# Designing an antibody Fv against acyl carrier protein

Target, acyl carrier protein from Pseudomonadota: MNVNVQQRVFKVFSEVLNRKETEIQPELSLRDDLQLDSLQQMTLFIALEDEFEHSLPPEEVTGLVTVKDIVSFIDRKLQETASA

Starting Fv, heavy and light variable domains: VH: EVQLLESGGGLVQPGGSLRLSCAASGFIPNVKLMMWVRQAPGKGLEWVSGIVVVFDSAVYADSVKGRFTISRDNSKNTLYLQMNSLRAEDTAVYYCAYLLLDYDTLKFDDIWGQGTMVTVSS VL: DIQMTQSPSTLSASVGDRVTITCRASQSVLKFLAWYQQKPGKAPKLLIYKGSNLQSGVPSRFSGSGSGTEFTLTISSLQPDDFATYYCQQIHNGITFGQGTKVEIK

Predicted structure:
């Protein structure tokens, strides 16, 4: 997992959710552990799109359950852009 | 251009029910949020309910929780609002609206219907 | 819930004037703030999203600024077509509109 991408994701989570970065762990589930409702998750994804300047297509993100799933997905998307 | 058309409004007694429909004239790609927004006569806008498309999840304003149910039928490109236990304060024009995102430019866009009037009166 | 308070509630201005409308949130909404225009008998129309991003087709005389708890919508040179009511909306925690600001042309 890309450490730079992970730290940027944690910072976005911390800011949007108003939580300490230390409370954000890769294994945490968005719904069950962080207890985000759907609108909070939408807002979080919009903030991630802003941070990384990349779209997060809905058909690809519906399967992302944990923070690390999100980090891995974003890392993959950024690698696709860098090789273009 | 794709349009949204609301229907199902009308006059109903307190405690009654109505079902609103919002039919899209075609497929609309990249929708983030499908929502109902209402406006009482002479008043401002009030968000009522929405579907967060990525999770296919319903969200509700506190004023309507437990009484209203939002749903959709993707095969018909139609959004619904089932309104139960209606009260006088639910009297409003009800708009449906879609918030869109262009995947390439990350620009938002919106599509609104013309509204349908709901009157809750004895 | 986050309360959104607009000021002024009504303003009168002449064509060519610079108009500023303020929206204040009871807690931070970061940049998750939009501005809508609504003309009588019509549905609202998005002008500004994410605090400062101009919607396609919206004239460049409109601009948005701010973050956190205070946001402004500015019309640099008011035109007759700008007679309308303007609403701010946050989507950070729930969805809430401001009460609206009616702009009247003198």
């Amino acid at each position: 997992m890309n450490v730079n991408v992970q730290q940027r994701v944690f910072k976005v989570f911390s800011e949007v959710l108003n939580r300490k970065e230390t409370e954000i762990q890769p294994e945490l589930s968005l719904r069950d552990d962080l207890q985000l409702d759907s609108l909070q998750q939408m807002t979080l994804f919009i903030a991630l799109e802003d941070e990384f300047e990349h779209s997060l297509p809905p058909e690809e993100v519906t399967g992302l359950v944990t923070v690390k799933d999100i980090v891995s997905f974003i890392d993959r998307k950024l690698q696709e852009t860098a090789s273009a | 251009e794709v349009q949204l058309l609301e229907s199902g409004g009308g006059l109903v007694q307190p405690g009654g029910s109505l079902r609103l429909s919002c039919a899209a004239s075609g497929f609309i790609p990249n929708v983030k949020l499908m929502m109902w927004v209402r406006q009482a006569p002479g008043k401002g806008l009030e968000w009522v309910s929405g579907i967060v498309v990525v999770f296919d999840s319903a969200v509700y304003a506190d004023s309507v929780k437990g009484r209203f149910t939002i749903s959709r039928d993707n095969s018909k490109n139609t959004l619904y609002l089932q309104m139960n236990s209606l009260r006088a304060e639910d009297t409003a024009v009800y708009y449906c609206a879609y918030l869109l995102l262009d995947y390439d430019t990350l620009k938002f866009d919106d599509i609104w219907g013309q509204g349908t009037m709901v009157t809750v009166s004895s | 819930d986050i309360q959104m308070t607009q000021s002024p509630s009504t303003l009168s201005a002449s064509v060519g004037d610079r108009v500023t409308i303020t929206c204040r949130a009871s807690q931070s909404v970061l940049k998750f703030l939009a501005w809508y225009q609504q003309k009588p008998g019509k549905a609202p129309k998005l002008l500004i999203y994410k605090g400062s991003n101009l919607q396609s087709g919206v004239p460049s005389r409109f601009s948005g600024s701010g973050s956190g708890t205070e946001f402004t919508l500015t019309i640099s040179s008011l035109q007759p077509d700008d007679f309308a009511t303007y609403y701010c909306q946050q989507i950070h925690n729930g969805i809430t509109f401001g009460q609206g600001t009616k702009v009247e042309i003198k």

Numbering runs sequentially along each chain rather than by an antibody scheme. Binder residues are marked heavy or light. Nothing here is measured: structures and effects on binding are all computed predictions.

The site is mostly helical. Target Leu39, Met42, Phe45 and Ile46 form a hydrophobic surface, with Ser38 and Thr43 offering hydroxyl groups and Glu49 and Asp50 forming an acidic edge. The light chain also reaches target Val16, and the heavy chain extends to target Ser55 and Pro58. Each variant is built on and compared with the current lead, initially the starting Fv.

## Light I95F

Light Ile95, in CDR-L3, rests against target Leu39. The predicted grip of the I95F variant on the target loosens, and the change is dropped. The phenylalanine reaches target Leu39 and Met42, but heavy Leu33 loses Met42, suggesting that the ring crowds a space both chains share.

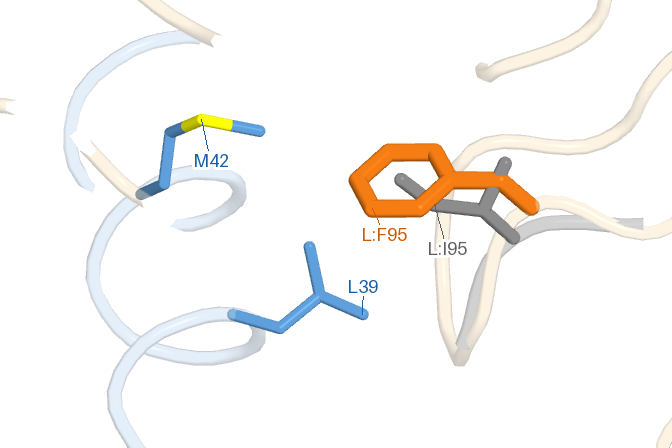
Light I95F, with the old side chain gray, the new one orange, and target Leu39 and Met42 blue. Dashes in these pictures mark polar contacts in a single prediction; the text goes by what most predictions agree on, which may be fewer bonds.

## Light K50N

Light Lys50, in CDR-L2, forms a salt bridge with target Asp50. The computed verdict on K50N is neutral for binding, so lysine stays. Asparagine only grazes target Ile46, and several other contacts shift. The bridge may be worth little, as is common when water competes for the charges.

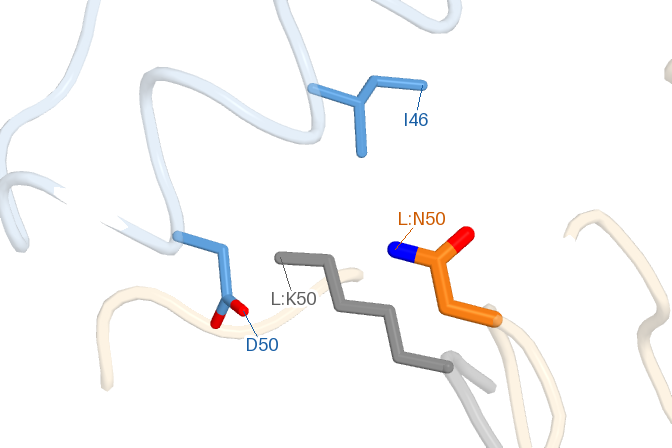
Light K50N with target Ile46 and Asp50.

## Heavy L33F and light F32V

Heavy Leu33 (CDR-H1) touches target Met42, while light Phe32 (CDR-L1) covers target Thr43, Ile46 and Ala47. With L33F and F32V, predicted affinity stays where it was, and neither is kept. The new heavy-chain ring spans target Leu39 and Met42, whereas the valine just brushes Thr43. A gain on one chain may offset a loss on the other.

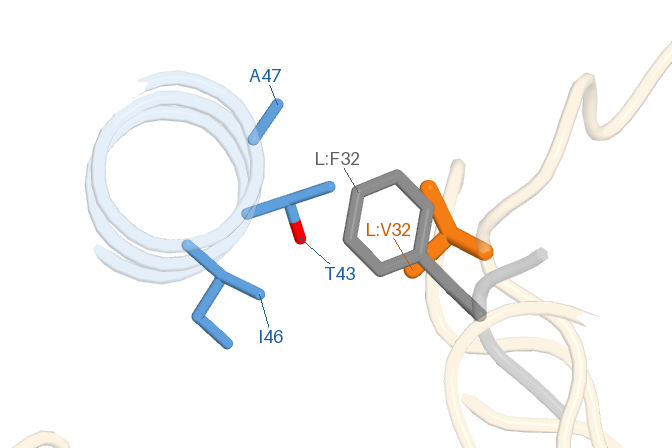
Light F32V with target Thr43, Ile46 and Ala47.

## Heavy F108L and light G94E

Heavy Phe108 (CDR-H3) leans on target Ile46, and light Gly94 (CDR-L3) skims target Leu39. After F108L and G94E, the modelled complex is about as stable as before, and the current lead stands. The leucine finds no lasting contact, and the glutamate remains peripheral. Contacts gained elsewhere, including heavy Leu101 with target Ser55, may compensate.

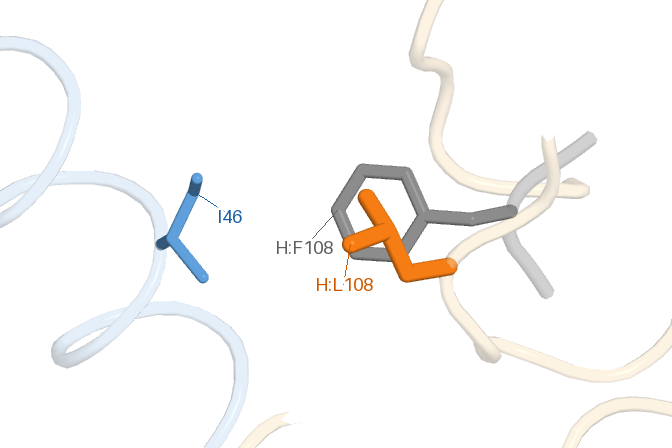
Heavy F108L with target Ile46.

## Heavy L33A and light I91V

Heavy Leu33 sits against target Met42, and light Ile91 (CDR-L3) makes a backbone hydrogen bond to target Thr43. Once L33A and I91V are introduced, the Fv is predicted to become a weaker binder, and both are discarded. Valine preserves the hydrogen bond, but alanine hardly reaches target Met42, and light Phe32 loses target Ile46. Thinner hydrophobic packing is a plausible cause, though neither change is isolated.

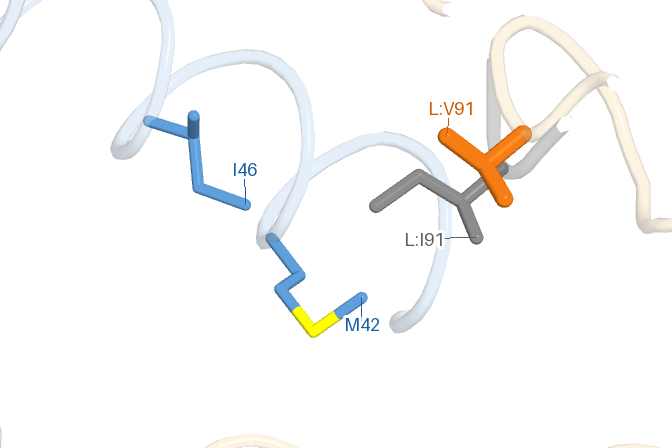
Light I91V with target Met42 and Ile46.

## Heavy L106Y

Heavy Leu106, in CDR-H3, lies along target Glu53, His54 and Ser55. The modelled grip of the L106Y variant loosens, so leucine stays. Tyrosine instead meets target Glu49 and hydrogen-bonds to the backbone of Glu49 and Asp50. These bonds apparently do not repay the lost packing.

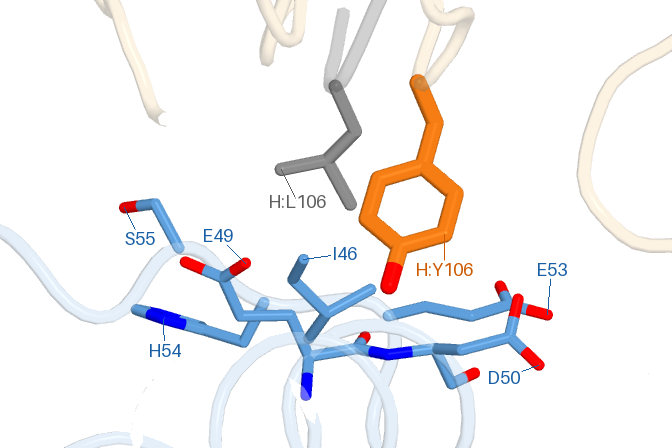
Heavy L106Y with target Glu49, Asp50, Glu53, His54 and Ser55.

## Light G94L

Light Gly94 has only marginal contact with target Leu39. G94L is computed to be destabilizing for binding and is dropped. Leucine adds no real packing, and light Ile91 loses its backbone hydrogen bond to target Thr43. This side chain may disturb the loop, although the earlier glutamate variant suggests glycine is not essential.

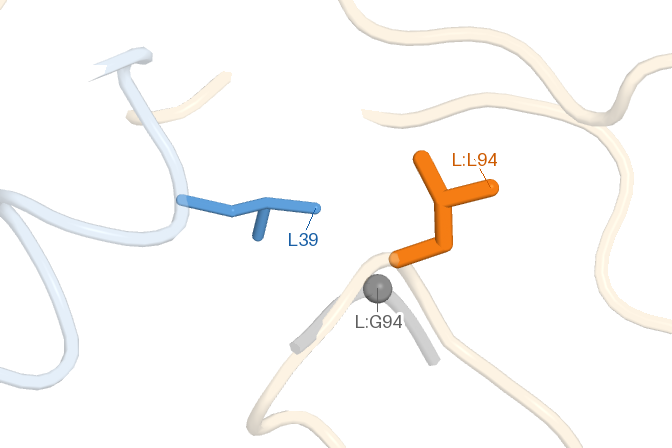
Light G94L with target Leu39.

## Light G94Y and I95Q

Both positions face target Leu39, light Gly94 loosely and light Ile95 closely. With G94Y and I95Q, predicted affinity falls, and neither is kept. Tyrosine merely skims target Asp37 and Leu39, as glutamine does Leu39 and Met42. Losing hydrophobic cover there may outweigh a new hydrogen bond from light His92 to the target Val16 backbone, but either change could be responsible.

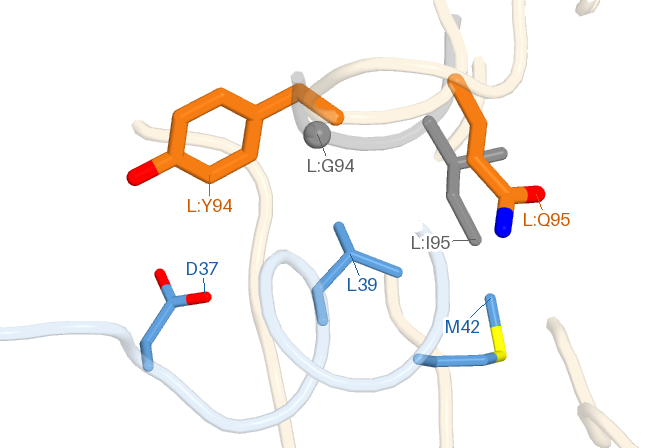
Light G94Y and I95Q with target Asp37, Leu39 and Met42.

## Heavy V54M and light K50G

Heavy Val54 (CDR-H2) touches target Pro58, and light Lys50 pairs with target Asp50. After V54M and K50G, the predicted complex holds much as before, leaving the current lead in place. Methionine reaches target Phe45 and Val61, but heavy Phe55 loses Phe45, and the glycine has no steady partner. The light Ile91 hydrogen bond also disappears, so gains and losses may cancel.

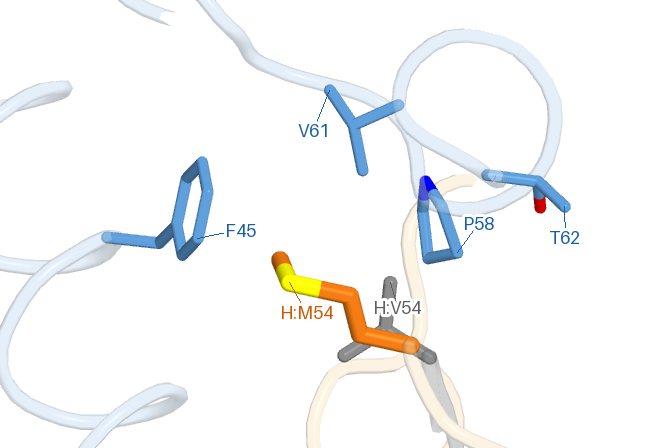
Heavy V54M with target Phe45, Pro58 and Val61.

## Heavy K32L

Heavy Lys32, in CDR-H1, forms a salt bridge with target Glu49. Once K32L is introduced, the Fv is expected to be a tighter binder, and it becomes the current lead. Leucine settles against target Met42, which heavy Leu33 releases, while heavy Leu106 loses target Glu53 and His54. A nonpolar side chain probably suits this spot because it covers hydrophobic surface without the cost of stripping water from a charge.

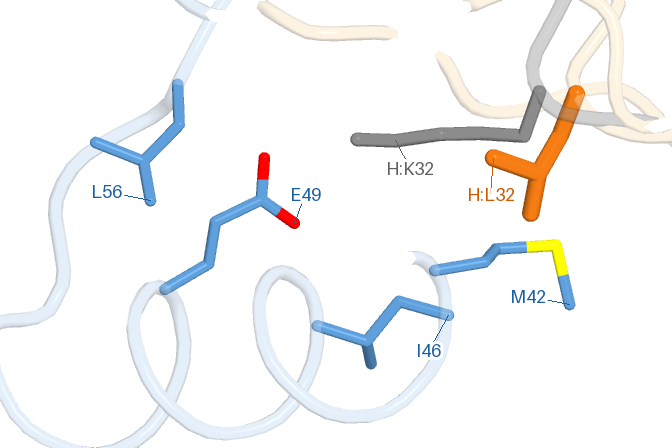
Heavy K32L with target Met42, Ile46 and Glu49.

## Heavy F55R and L101Y

Heavy Phe55 (CDR-H2) lies across target Ser38, Gln41 and Phe45, while heavy Leu101 (CDR-H3) scarcely meets target Glu49. The predicted grip of this variant neither tightens nor loosens, and it is set aside. Arginine keeps target Ser38 and hydrogen-bonds to Gln41 but gives up Phe45. Tyrosine contacts target Ile46 and hydrogen-bonds to Glu49, possibly balancing the lost aromatic packing.

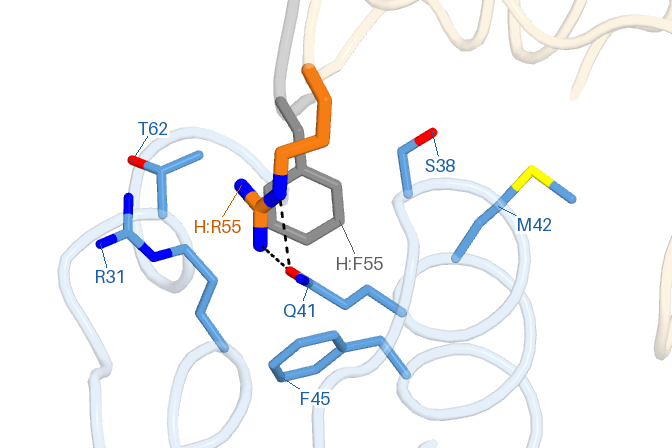
Heavy F55R with target Ser38, Gln41 and Phe45.

## Heavy S57Q

Heavy Ser57, in CDR-H2, hydrogen-bonds to target Ser38. The modelled verdict on S57Q is neutral for binding, so serine stays. Glutamine rests against the same residue without the bond, suggesting that simple contact serves about as well.

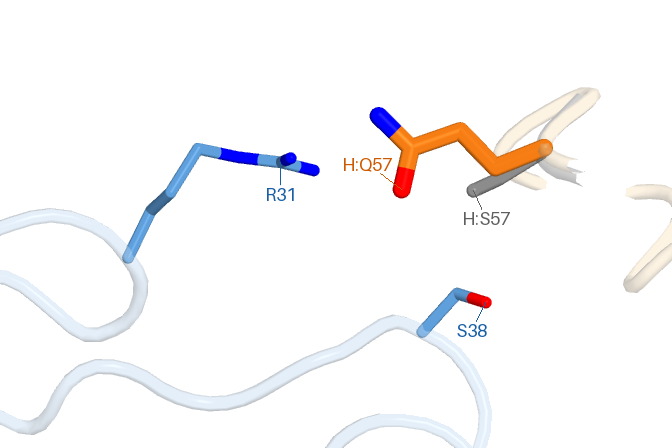
Heavy S57Q with target Arg31 and Ser38.

## Heavy L101K and light I95L

Heavy Leu101 grazes target Glu49, and light Ile95 contacts target Leu39. With L101K and I95L, predicted affinity rises, and both enter the current lead. Lysine forms a salt bridge with target Glu49, while leucine maintains the Leu39 contact. Heavy Leu32 gains target Ile46, heavy Leu33 regains target Met42, and light Lys31 pairs with target Asp50, though light His92 leaves target Val16. Giving Glu49 a positive partner again is a likely benefit, but the credit belongs to the pair.

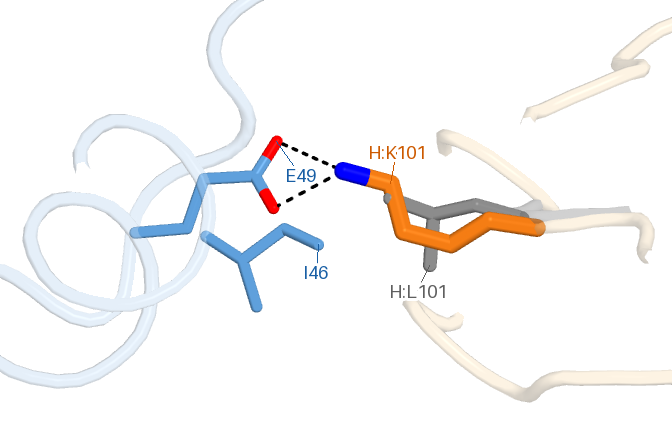
Heavy L101K with target Ile46 and Glu49.

## Light L30H

Light Leu30, in CDR-L1, touches target Glu15 and Val16. Owing to L30H, the modelled complex strengthens, and this variant becomes the current lead. Histidine touches the same residues, and the bridge from light Lys31 to target Asp50 is lost, so the contacts do not explain the gain. A polar ring may simply be a better neighbor for glutamate.

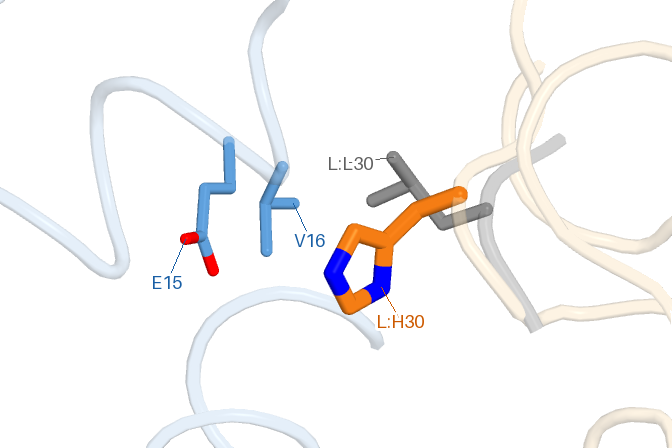
Light L30H with target Glu15 and Val16.

## Heavy S57P

Heavy Ser57 still hydrogen-bonds to target Ser38. Once S57P is introduced, the Fv is predicted to bind neither more tightly nor more weakly, and serine is retained. Proline bonds to target Ser38 through its backbone, and nearby packing rearranges. As with glutamine, the serine hydroxyl appears dispensable.

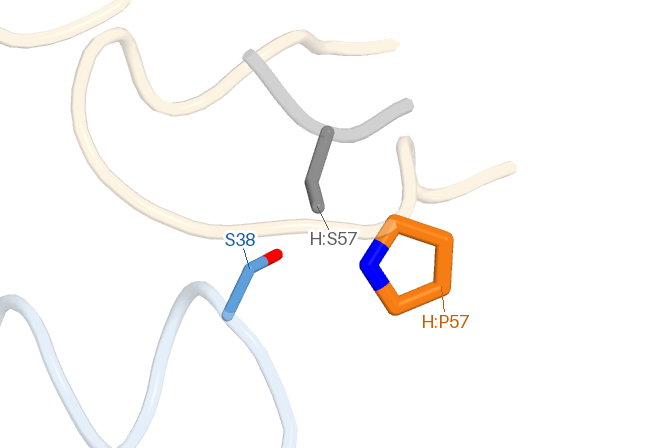
Heavy S57P with target Ser38.

## Light F32Y and G94T

Light Phe32 covers target Thr43, Ile46 and Ala47, and light Gly94 sits at the fringe of target Leu39. The computed grip of this variant loosens, and it is dropped. Tyrosine keeps the ring's contacts and adds a hydrogen bond to the target Ala47 backbone, while threonine stays marginal. Elsewhere, heavy Phe55, heavy Lys101 and light His92 lose target Thr62, Ile46 and Gln40, respectively. Either change might shift the overall fit.

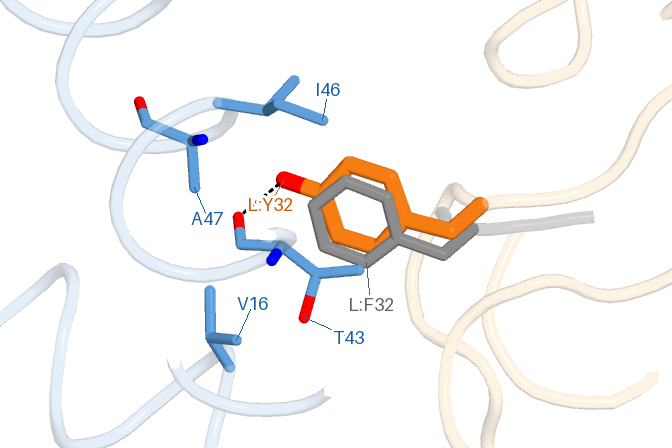
Light F32Y with target Thr43, Ile46 and Ala47.

## Heavy Y103F and light H30L

Heavy Tyr103 (CDR-H3) rests on target Pro58, and light His30 meets target Glu15 and Val16. Together, Y103F and H30L are predicted to destabilize binding, and neither is kept. Both new residues retain those contacts, and phenylalanine adds a backbone hydrogen bond to target Ser55, but light His92 loses target Gln40. Undoing the favorable L30H is the simplest explanation; the effect of Y103F alone is unknown.

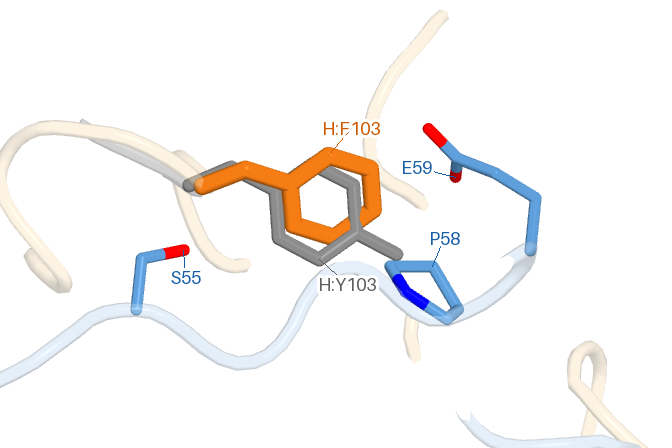
Heavy Y103F with target Ser55, Pro58 and Glu59.

## Heavy L32I

Heavy Leu32 contacts target Met42 and Ile46. With L32I, expected affinity stays about where it was, so leucine remains. Isoleucine holds only target Met42, which suggests that a nonpolar partner for that residue matters more than the exact branching.

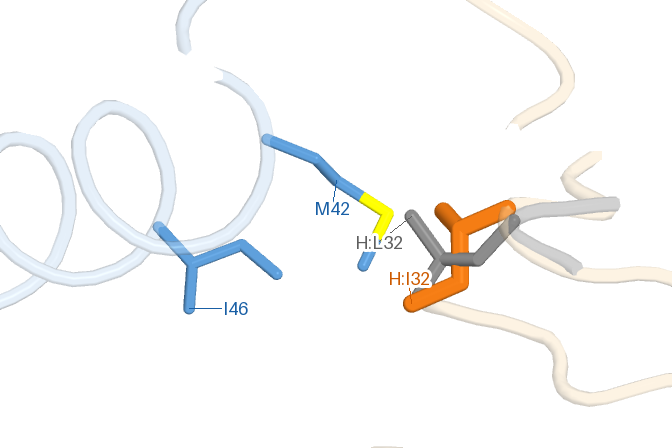
Heavy L32I with target Met42 and Ile46.

## Final design: heavy K32L and L101K, light L30H and I95L

The best design carries these four changes. It is predicted to bind far better than the starting Fv, and its interface is modelled with confidence.

Final sequences: VH: EVQLLESGGGLVQPGGSLRLSCAASGFIPNVLLMMWVRQAPGKGLEWVSGIVVVFDSAVYADSVKGRFTISRDNSKNTLYLQMNSLRAEDTAVYYCAYLLKDYDTLKFDDIWGQGTMVTVSS VL: DIQMTQSPSTLSASVGDRVTITCRASQSVHKFLAWYQQKPGKAPKLLIYKGSNLQSGVPSRFSGSGSGTEFTLTISSLQPDDFATYYCQQIHNGLTFGQGTKVEIK

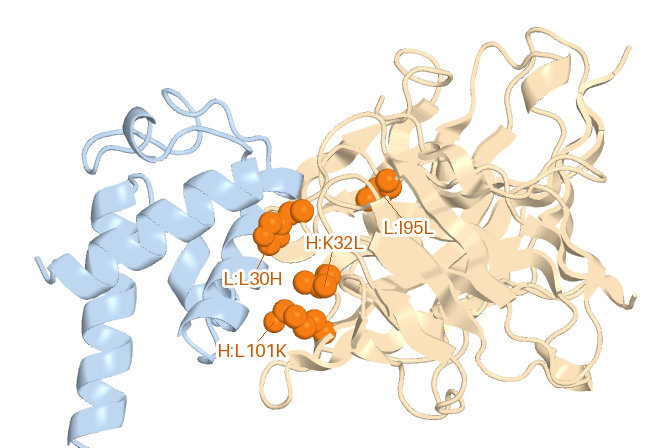
The final complex, with the target pale blue, the binder pale orange, and side chains that differ from the start as orange spheres.

## What this target wants from a binder

The predictions favor hydrophobic cover over the helical center. Aliphatic side chains at heavy 32, 33 and 52 and light 95 engage target Leu39, Met42 and Ile46, flanked by heavy Phe55 on target Phe45 and light Phe32 on target Thr43, Ile46 and Ala47. Heavy Val54 and Tyr103 cover target Pro58, and heavy Leu106 reaches target Ser55.

At the edges, they favor well-placed polar residues: histidine at light 30 beside target Glu15, light His92 bonding to target Thr43 and the Val16 backbone, and lysine at heavy 101, tested together with light Leu95, opposite target Glu49. Light 50 and heavy 57 appear tolerant of change.

The predictions argue against lysine at heavy 32, phenylalanine at light 95, tyrosine at heavy 106, and leucine at light 30 or 94. Paired changes also cast doubt on alanine at heavy 33, glutamine at light 95, and tyrosine or threonine at light 94. An added hydrogen bond brings no predicted gain in these variants when existing packing is given up for it.